# Engineering a nanobody against endoribonuclease L-PSP

The target is endoribonuclease L-PSP from Alphaproteobacteria.

Target sequence: MSLPERFGIIATEQLSISLGTAHRGFVSVCTVPSDTSAGIEGQVAQVLATLDGLLAEAGTGKSRLLTATIWLRRMADYPGMVAAWNRWVDPANPPALTCCRADMARPDILVEIKLTAAR

Starting nanobody sequence: QVQLQESGGGLVQPGGSLRLSCAASGGTVEYVTSSWVRQAPGEGREWVSSIRWSDGATFYADSVKGRFTIARDNVKNTLYLLMDSLKSDDTAVYYCAKLAASGLYGGYSHWGQGTQVTVSS

In silico complex, binder last:
């Protein structure tokens, strides 16, 4: 049985993660924005561009999404998140969406997005 | 602090070609992936292409496959995007974006300022 593939492996002083993984036809990708000086739309756009690259590394793309989980630091940013999401998503193939309020690892991170996709 | 600067954009007719460059300066960062991302007016950012540092594998968005080629020059520390068969839909600001191995829990850690590509009929 093969081991899962891993993409975007990051190690920090206290954290070791993969931004993307793939196994047996399933792909998971997840990240936060790195440039948090932008407002919600800019932060969402950064995250989605990063996730597109990780999906492509895994041999898939946004037309094959299964689920999207979007955590927002504050629900007041929901309309801005929706605007940025709708500019990016494949409207013929939208994923099952969850959007909830959550505290992030740092206060200036407004959004975190996890996507799962078929491969 | 590492800074990324794109160049090579311009005005071109449909079917034309351009070569974009991204030079890195101001230090050394260990990268996992180097990428091109574009943004058309009123649109979100669209990932275009990536090259993985470890093995040089290249990846392309469906919208550019067969027309664009990503390349790197490790001696000059420069990332390239060779664009052929340009279409009006390729009009955008093109950003160089890089994922650092030691980044603080985030996606692309370094972004350039962008270079404008305009394809007009």
């Amino acid at each position: 049985m093969s081991l899962p593939e891993r993409f975007g492996i990051i190690a920090t002083e206290q954290l070791s993660i993969s931004l993307g993984t793939a196994h047996r036809g399933f792909v998971s990708v997840c990240t936060v924005p790195s440039d948090t000086s932008a407002g919600i739309e800019g932060q969402v756009a950064q995250v989605l561009a990063t996730l597109d690259g990780l999906l492509a590394e895994a041999g898939t793309g946004k037309s094959r999404l299964l689920t999207a989980t979007i955590w927002l630091r504050r629900m007041a940013d929901y309309p801005g998140m929706v605007a940025a999401w709708n500019r990016w998503v494949d409207p013929a193939n939208p994923p099952a969406l969850t959007c909830c309020r959550a505290d992030m690892a740092r206060p200036d991170i407004l959004v975190e997005i996890k996507l799962t996709a078929a491969r | 602090q590492v800074q990324l600067q794109e160049s090579g954009g311009g005005l071109v007719q449909p079917g034309g070609s351009l070569r974009l460059s991204c030079a890195a300066s101001g230090g050394t960062v260990e990268y996992v992936t180097s990428s091109w991302v574009r943004q058309a007016p009123g649109e979100g950012r669209e990932w275009v292409s990536s090259i993985r540092w470890s093995d040089g594998a290249t990846f392309y968005a469906d919208s550019v496959k067969g027309r664009f080629t990503i390349a790197r020059d490790n001696v000059k520390n420069t990332l390239y995007l060779l664009m052929d068969s340009l279409k009006s839909d390729d009009t955008a600001v093109y950003y160089c974006a890089k994922l650092a191995a030691s980044g603080l829990y985030g996606g692309y850690s370094h972004w350039g300022q962008g270079t404008q590509v305009t394809v007009s009929s």

Every structure and effect on binding described here comes from computation, not experiment.

## 1. Y105→K + Y108→P

Against the starting design, Y105→K + Y108→P gives stronger predicted binding. Both changes lie in the binder's CDR3 loop. Lysine turns the tyrosine's hydrogen bond to target E112 into a salt bridge, keeping contact with target I17 and V32 but leaving L15. Proline retains a backbone hydrogen bond to target S34 and still rests against T50, though without bonding to it. The charge pair or a stiffer loop could explain the gain. This mutant becomes the running best.

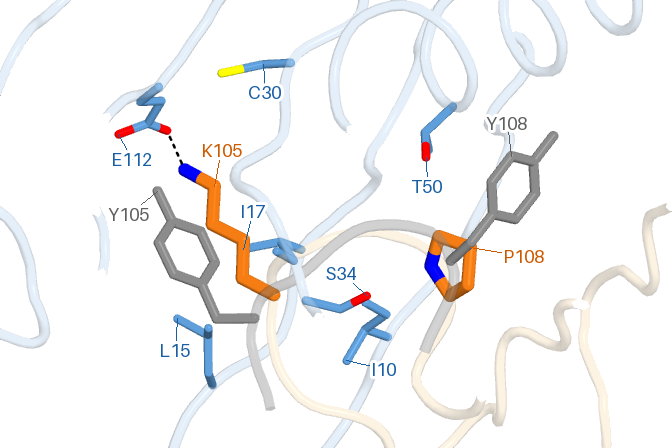
Y105→K + Y108→P, with old side chains gray, new ones orange, and target residues including I17, S34, T50 and E112 blue. Dashes in these pictures mark polar contacts in a single prediction; the text follows the consensus of the predictions, so the two can differ.

## 2. L99→V + K105→Y

Once L99→V + K105→Y is introduced, the nanobody is predicted to become a far weaker binder. No reliable complex emerges. In the running best, CDR3 residue L99 meets target G8 and I10, while binder K105 pairs with target E112. Shortening one side chain and neutralizing the other plausibly loosens both holds.

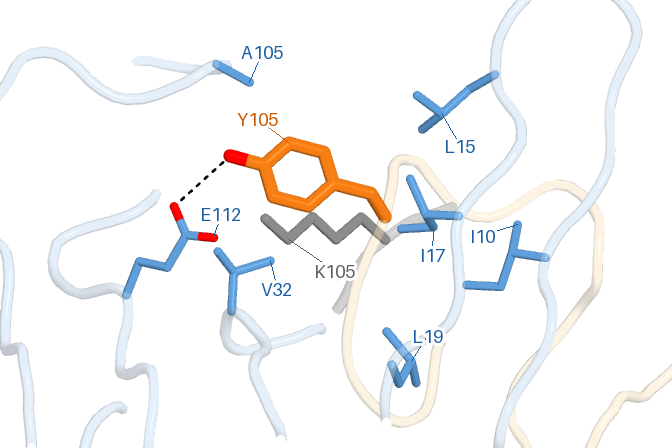
K105→Y near target I17, V32 and E112.

## 3. G106→I + P108→E

Taking the running best as reference, G106→I + P108→E is predicted to be far worse. Both original CDR3 residues hydrogen-bond to target S34 through their backbones. Isoleucine instead contacts target L15, and glutamate only grazes S34. Glycine allows unusual backbone angles and proline restricts them, so replacing both may distort the loop.

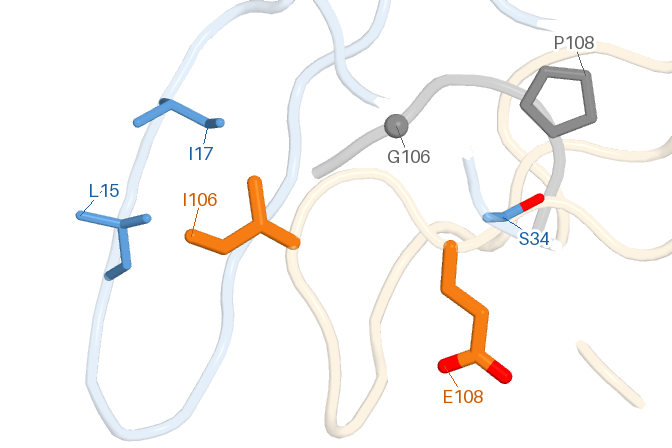
G106→I + P108→E near target L15, I17 and S34, with the old binder laid onto the new pose.

## 4. S102→W + G106→L

Against the running best, S102→W + G106→L gives much weaker predicted binding. The mutant cannot be placed with confidence. CDR3 residue S102 originally just brushes target A11 and T12, while binder G106 bonds to target S34. Two bulky replacements may keep the loop from seating.

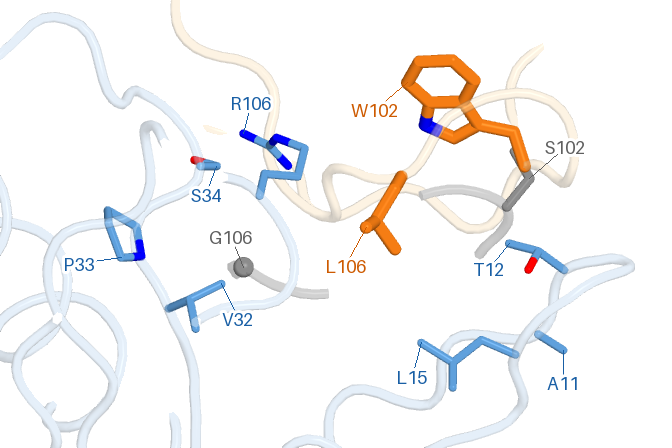
S102→W + G106→L laid onto the earlier pose, near target A11, T12 and S34.

## 5. S50→T + S102→R

With S50→T + S102→R, the nanobody becomes a tighter binder in the model. CDR2 position 50, previously without a steady partner, now lightly touches target G53. Arginine, like serine, only skims target A11 and T12, although its charge might suit the neighboring E13. Binder P108 gains contact with target I10, while binder W111 loses a hydrogen bond to target S34. These contacts do not clearly explain the gain. Both changes are carried forward.

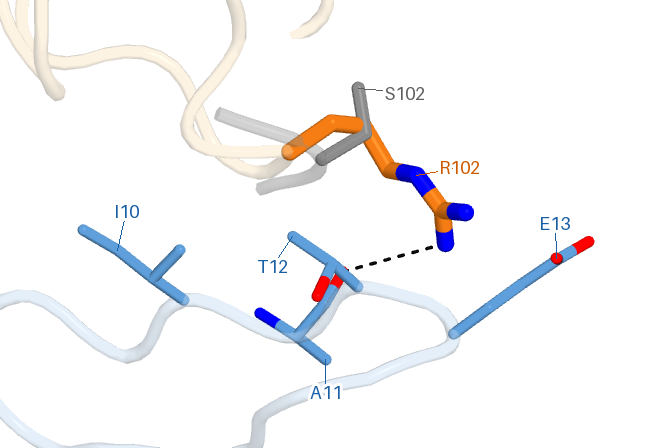
S102→R beside target I10, A11, T12 and E13.

## 6. R102→D + S109→A

For R102→D + S109→A, the prediction is far worse than for the running best. Aspartate stays at the fringe of the interface, and CDR3 position 109 keeps its backbone hydrogen bond to target S34. Binder P108 loses target I10, which seems too little to explain the drop. Charge reversal near target E13 may contribute.

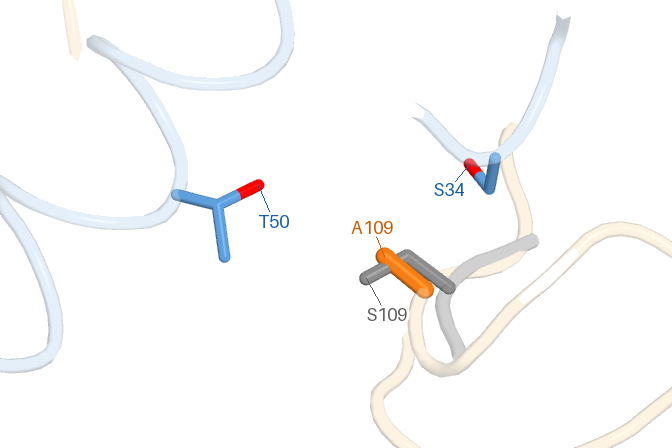
S109→A near target S34 and T50.

## 7. R102→S + P108→F

Against the running best, R102→S + P108→F is computed to bind more weakly. Serine makes the same glancing contacts as arginine. Phenylalanine trades target I10 for T50 and a backbone hydrogen bond to S34, while binder S109 loses its own bond to that serine. Losing either the positive charge or proline's rigidity could be responsible.

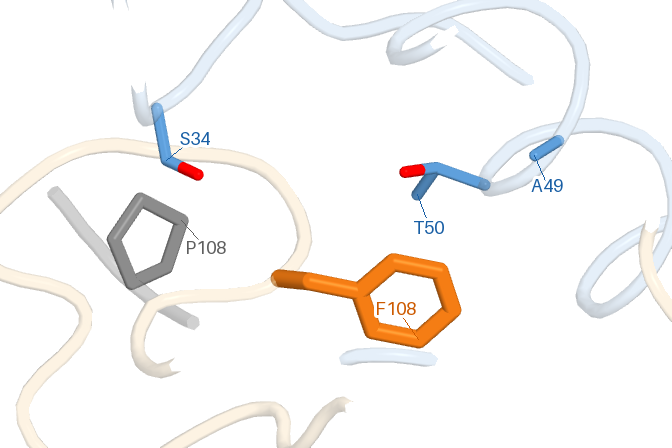
P108→F near target S34, A49 and T50, with the old binder laid onto the new pose.

## 8. L99→W + G106→W

Once L99→W + G106→W is introduced, a much weaker binder is expected. No convincing bound arrangement is found. Binder L99 originally nestles against target G8, I10 and L19, and binder G106 skirts the target's P33–D35 loop. One or both sites probably lack room for tryptophan.

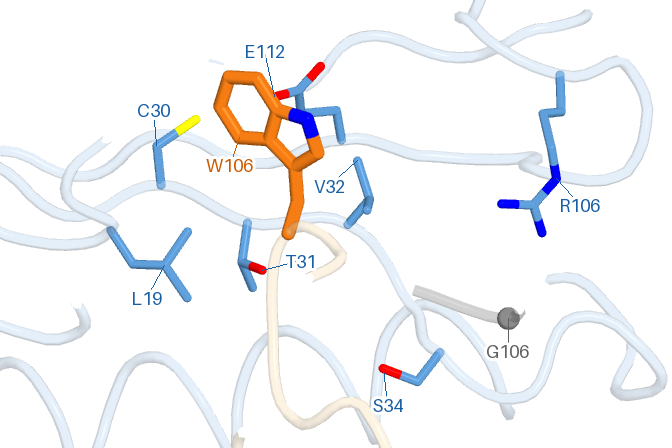
G106→W laid onto the earlier pose, near target T31, V32, S34 and R106.

## 9. F59→Y + G106→Y

Relative to the running best, F59→Y + G106→Y is predicted to fare far worse. The binding position is again unresolved. CDR2 residue F59, which lies against target A56 and E57, gains only a hydroxyl. Adding an entire ring at binder position 106 seems the likelier disruption.

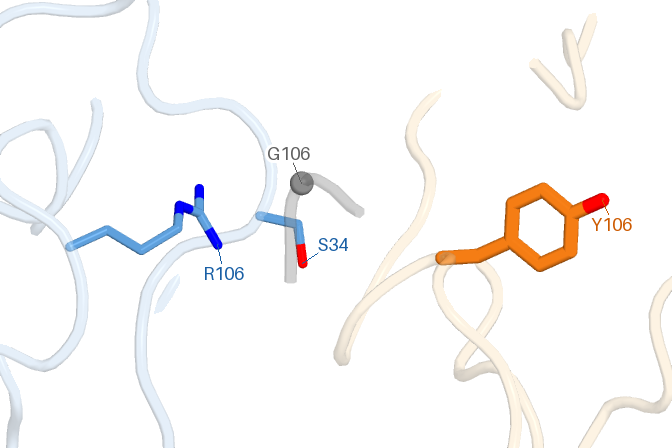
G106→Y laid onto the earlier pose, near target S34 and R106.

## 10. T33→N + F59→Y

Against the running best, T33→N + F59→Y gives weaker predicted binding. In CDR1, asparagine turns a faint contact with target E57 into a hydrogen bond, and tyrosine keeps phenylalanine's contacts with target A56 and E57. The contacts leave the loss unexplained, though stripping water from polar groups can cost more than a new bond returns.

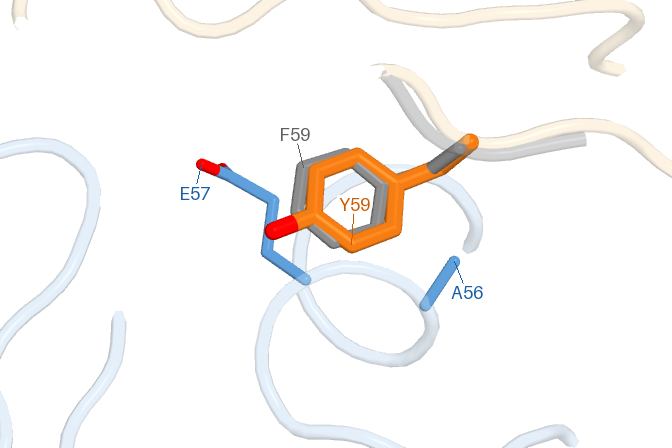
F59→Y beside target A56 and E57.

## 11. Y31→F + W53→D

With Y31→F + W53→D, the nanobody is predicted to become a tighter binder. Neither position, in CDR1 and CDR2 respectively, steadily contacts the target before or after, so the effect appears indirect. The pose shifts: binder framework residue R45 leaves target A45 and forms a salt bridge with target D35. Binder W47 replaces V37 against target A49, and binder K105 gains target I17. Both changes are carried forward.

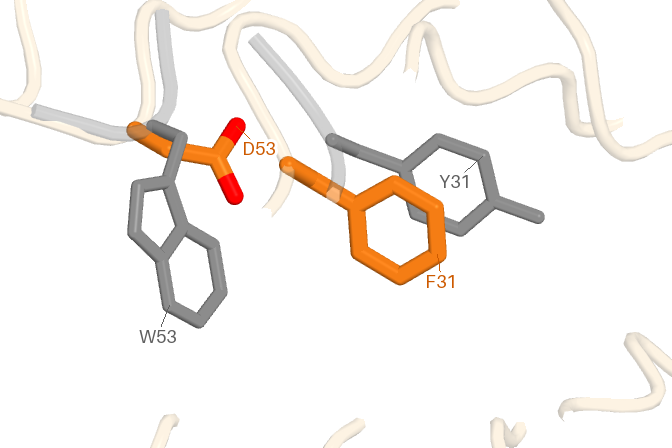
Y31→F + W53→D, with no target residue close enough to draw.

## 12. A100→S + K105→Y

For A100→S + K105→Y, the computed result is far worse than the running best. CDR3 position 100 grazes target I10 either way. Tyrosine reaches target A105 but gives up lysine's contacts with target I17 and T31 and its salt bridge to E112. The pose shifts, and binder R45 also loses target D35. Losing these charge pairs plausibly explains the drop.

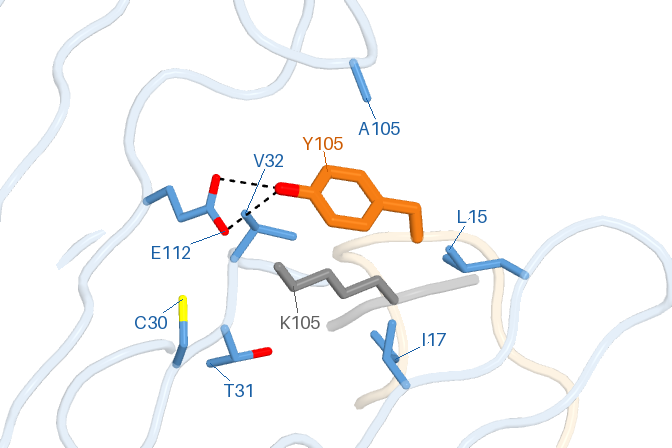
K105→Y near target I17, T31, A105 and E112.

## 13. K105→S + G106→H

Against the running best, K105→S + G106→H gives far weaker modelled binding. Short, neutral serine cannot bridge to target E112. Histidine leans on target I17 and V32 but lacks glycine's backbone hydrogen bond to T31, and the bridge from binder R45 to target D35 disappears. New hydrophobic contact apparently cannot replace these polar interactions.

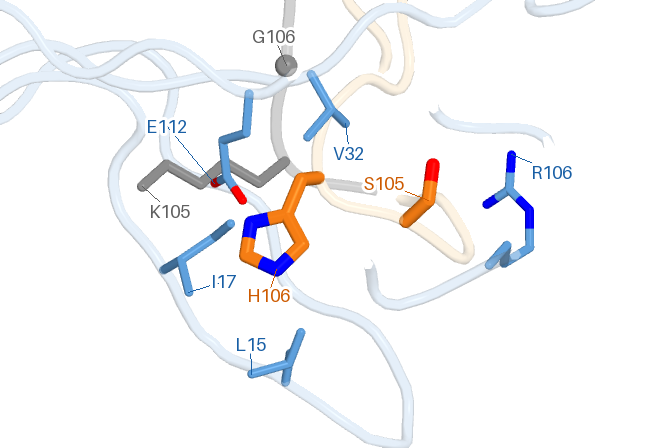
K105→S + G106→H near target I17, V32 and E112, with the old binder laid onto the new pose.

## 14. G106→I + G107→L

Once G106→I + G107→L is introduced, the nanobody is expected to bind much more weakly. The model yields no dependable complex. The original glycines run along the target's T31–S34 segment, the first bonding to T31. Branched side chains probably obstruct this close approach.

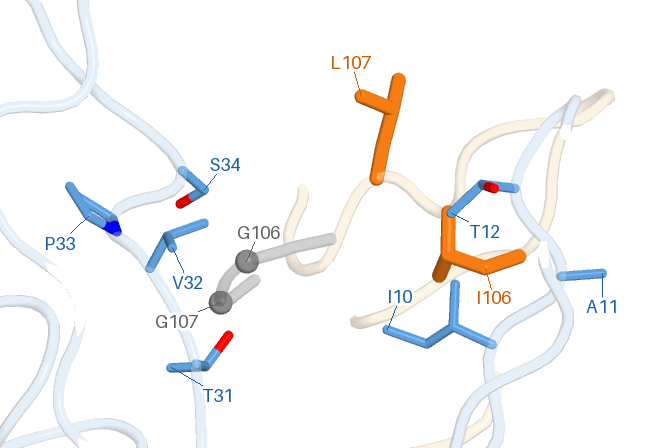
G106→I + G107→L laid onto the earlier pose, near target I10 and T31–S34.

## 15. F59→V + G106→R

Compared with the running best, F59→V + G106→R is predicted to be far worse. Its placement is too uncertain to assign contacts. Valine removes the ring covering target helix residues A56 and E57, while arginine may crowd the backbone's approach to target T31.

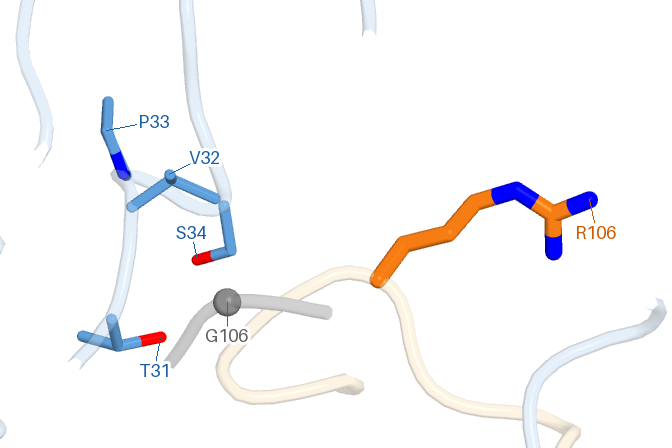
G106→R laid onto the earlier pose, near target T31, V32, P33 and S34.

## 16. L99→V + A100→G

Against the running best, L99→V + A100→G gives weaker predicted binding. Valine still meets target I10, and glycine brushes it as alanine does. Binder G106 and G107 even gain backbone hydrogen bonds to target S34 and T31, respectively, so the contacts do not explain the loss. Smaller side chains may bury less surface or loosen the loop.

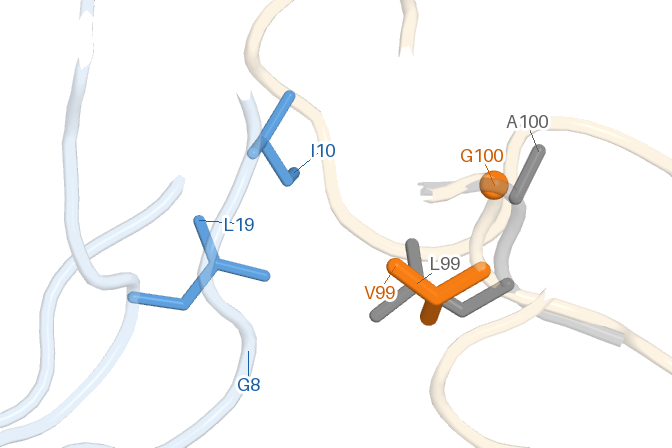
L99→V + A100→G near target G8, I10 and L19.

## The resulting design

Mutant 11 is the overall best, with far stronger predicted binding than the start. It carries Y31→F + S50→T + W53→D + S102→R + Y105→K + Y108→P.

Final sequence: QVQLQESGGGLVQPGGSLRLSCAASGGTVEFVTSSWVRQAPGEGREWVSTIRDSDGATFYADSVKGRFTIARDNVKNTLYLLMDSLKSDDTAVYYCAKLAARGLKGGPSHWGQGTQVTVSS

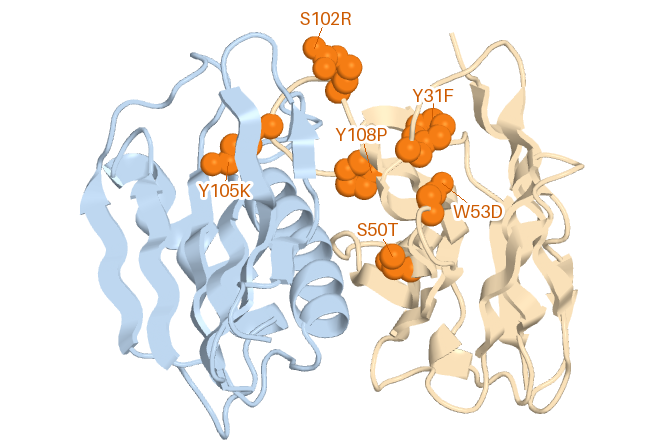
The final complex, with the target pale blue, the binder pale orange and side chains differing from the start as orange spheres.

## What this target wants from a binder

The predictions favor a CDR3 that lays its backbone against the target: binder A101 and G103 bond to target A11, binder G106 to target T31, and binder P108 to target S34. They favor salt bridges from binder K105, R45 and R52 to target E112, D35 and E57, respectively. Aromatic binder residues W47 and F59 cover the target helix from A49 to E57, and hydrophobic binder L99 meets target I10.

Because changes come in pairs, individual preferences remain inferences. The better-predicted binders keep leucine at 99, arginine at 102, lysine at 105, glycine at 106 and proline at 108. The predictions argue against acidic residues at 102 or 108, against losing the charge at 105, and most consistently against adding bulk at 106, where every replacement tried accompanies a large loss.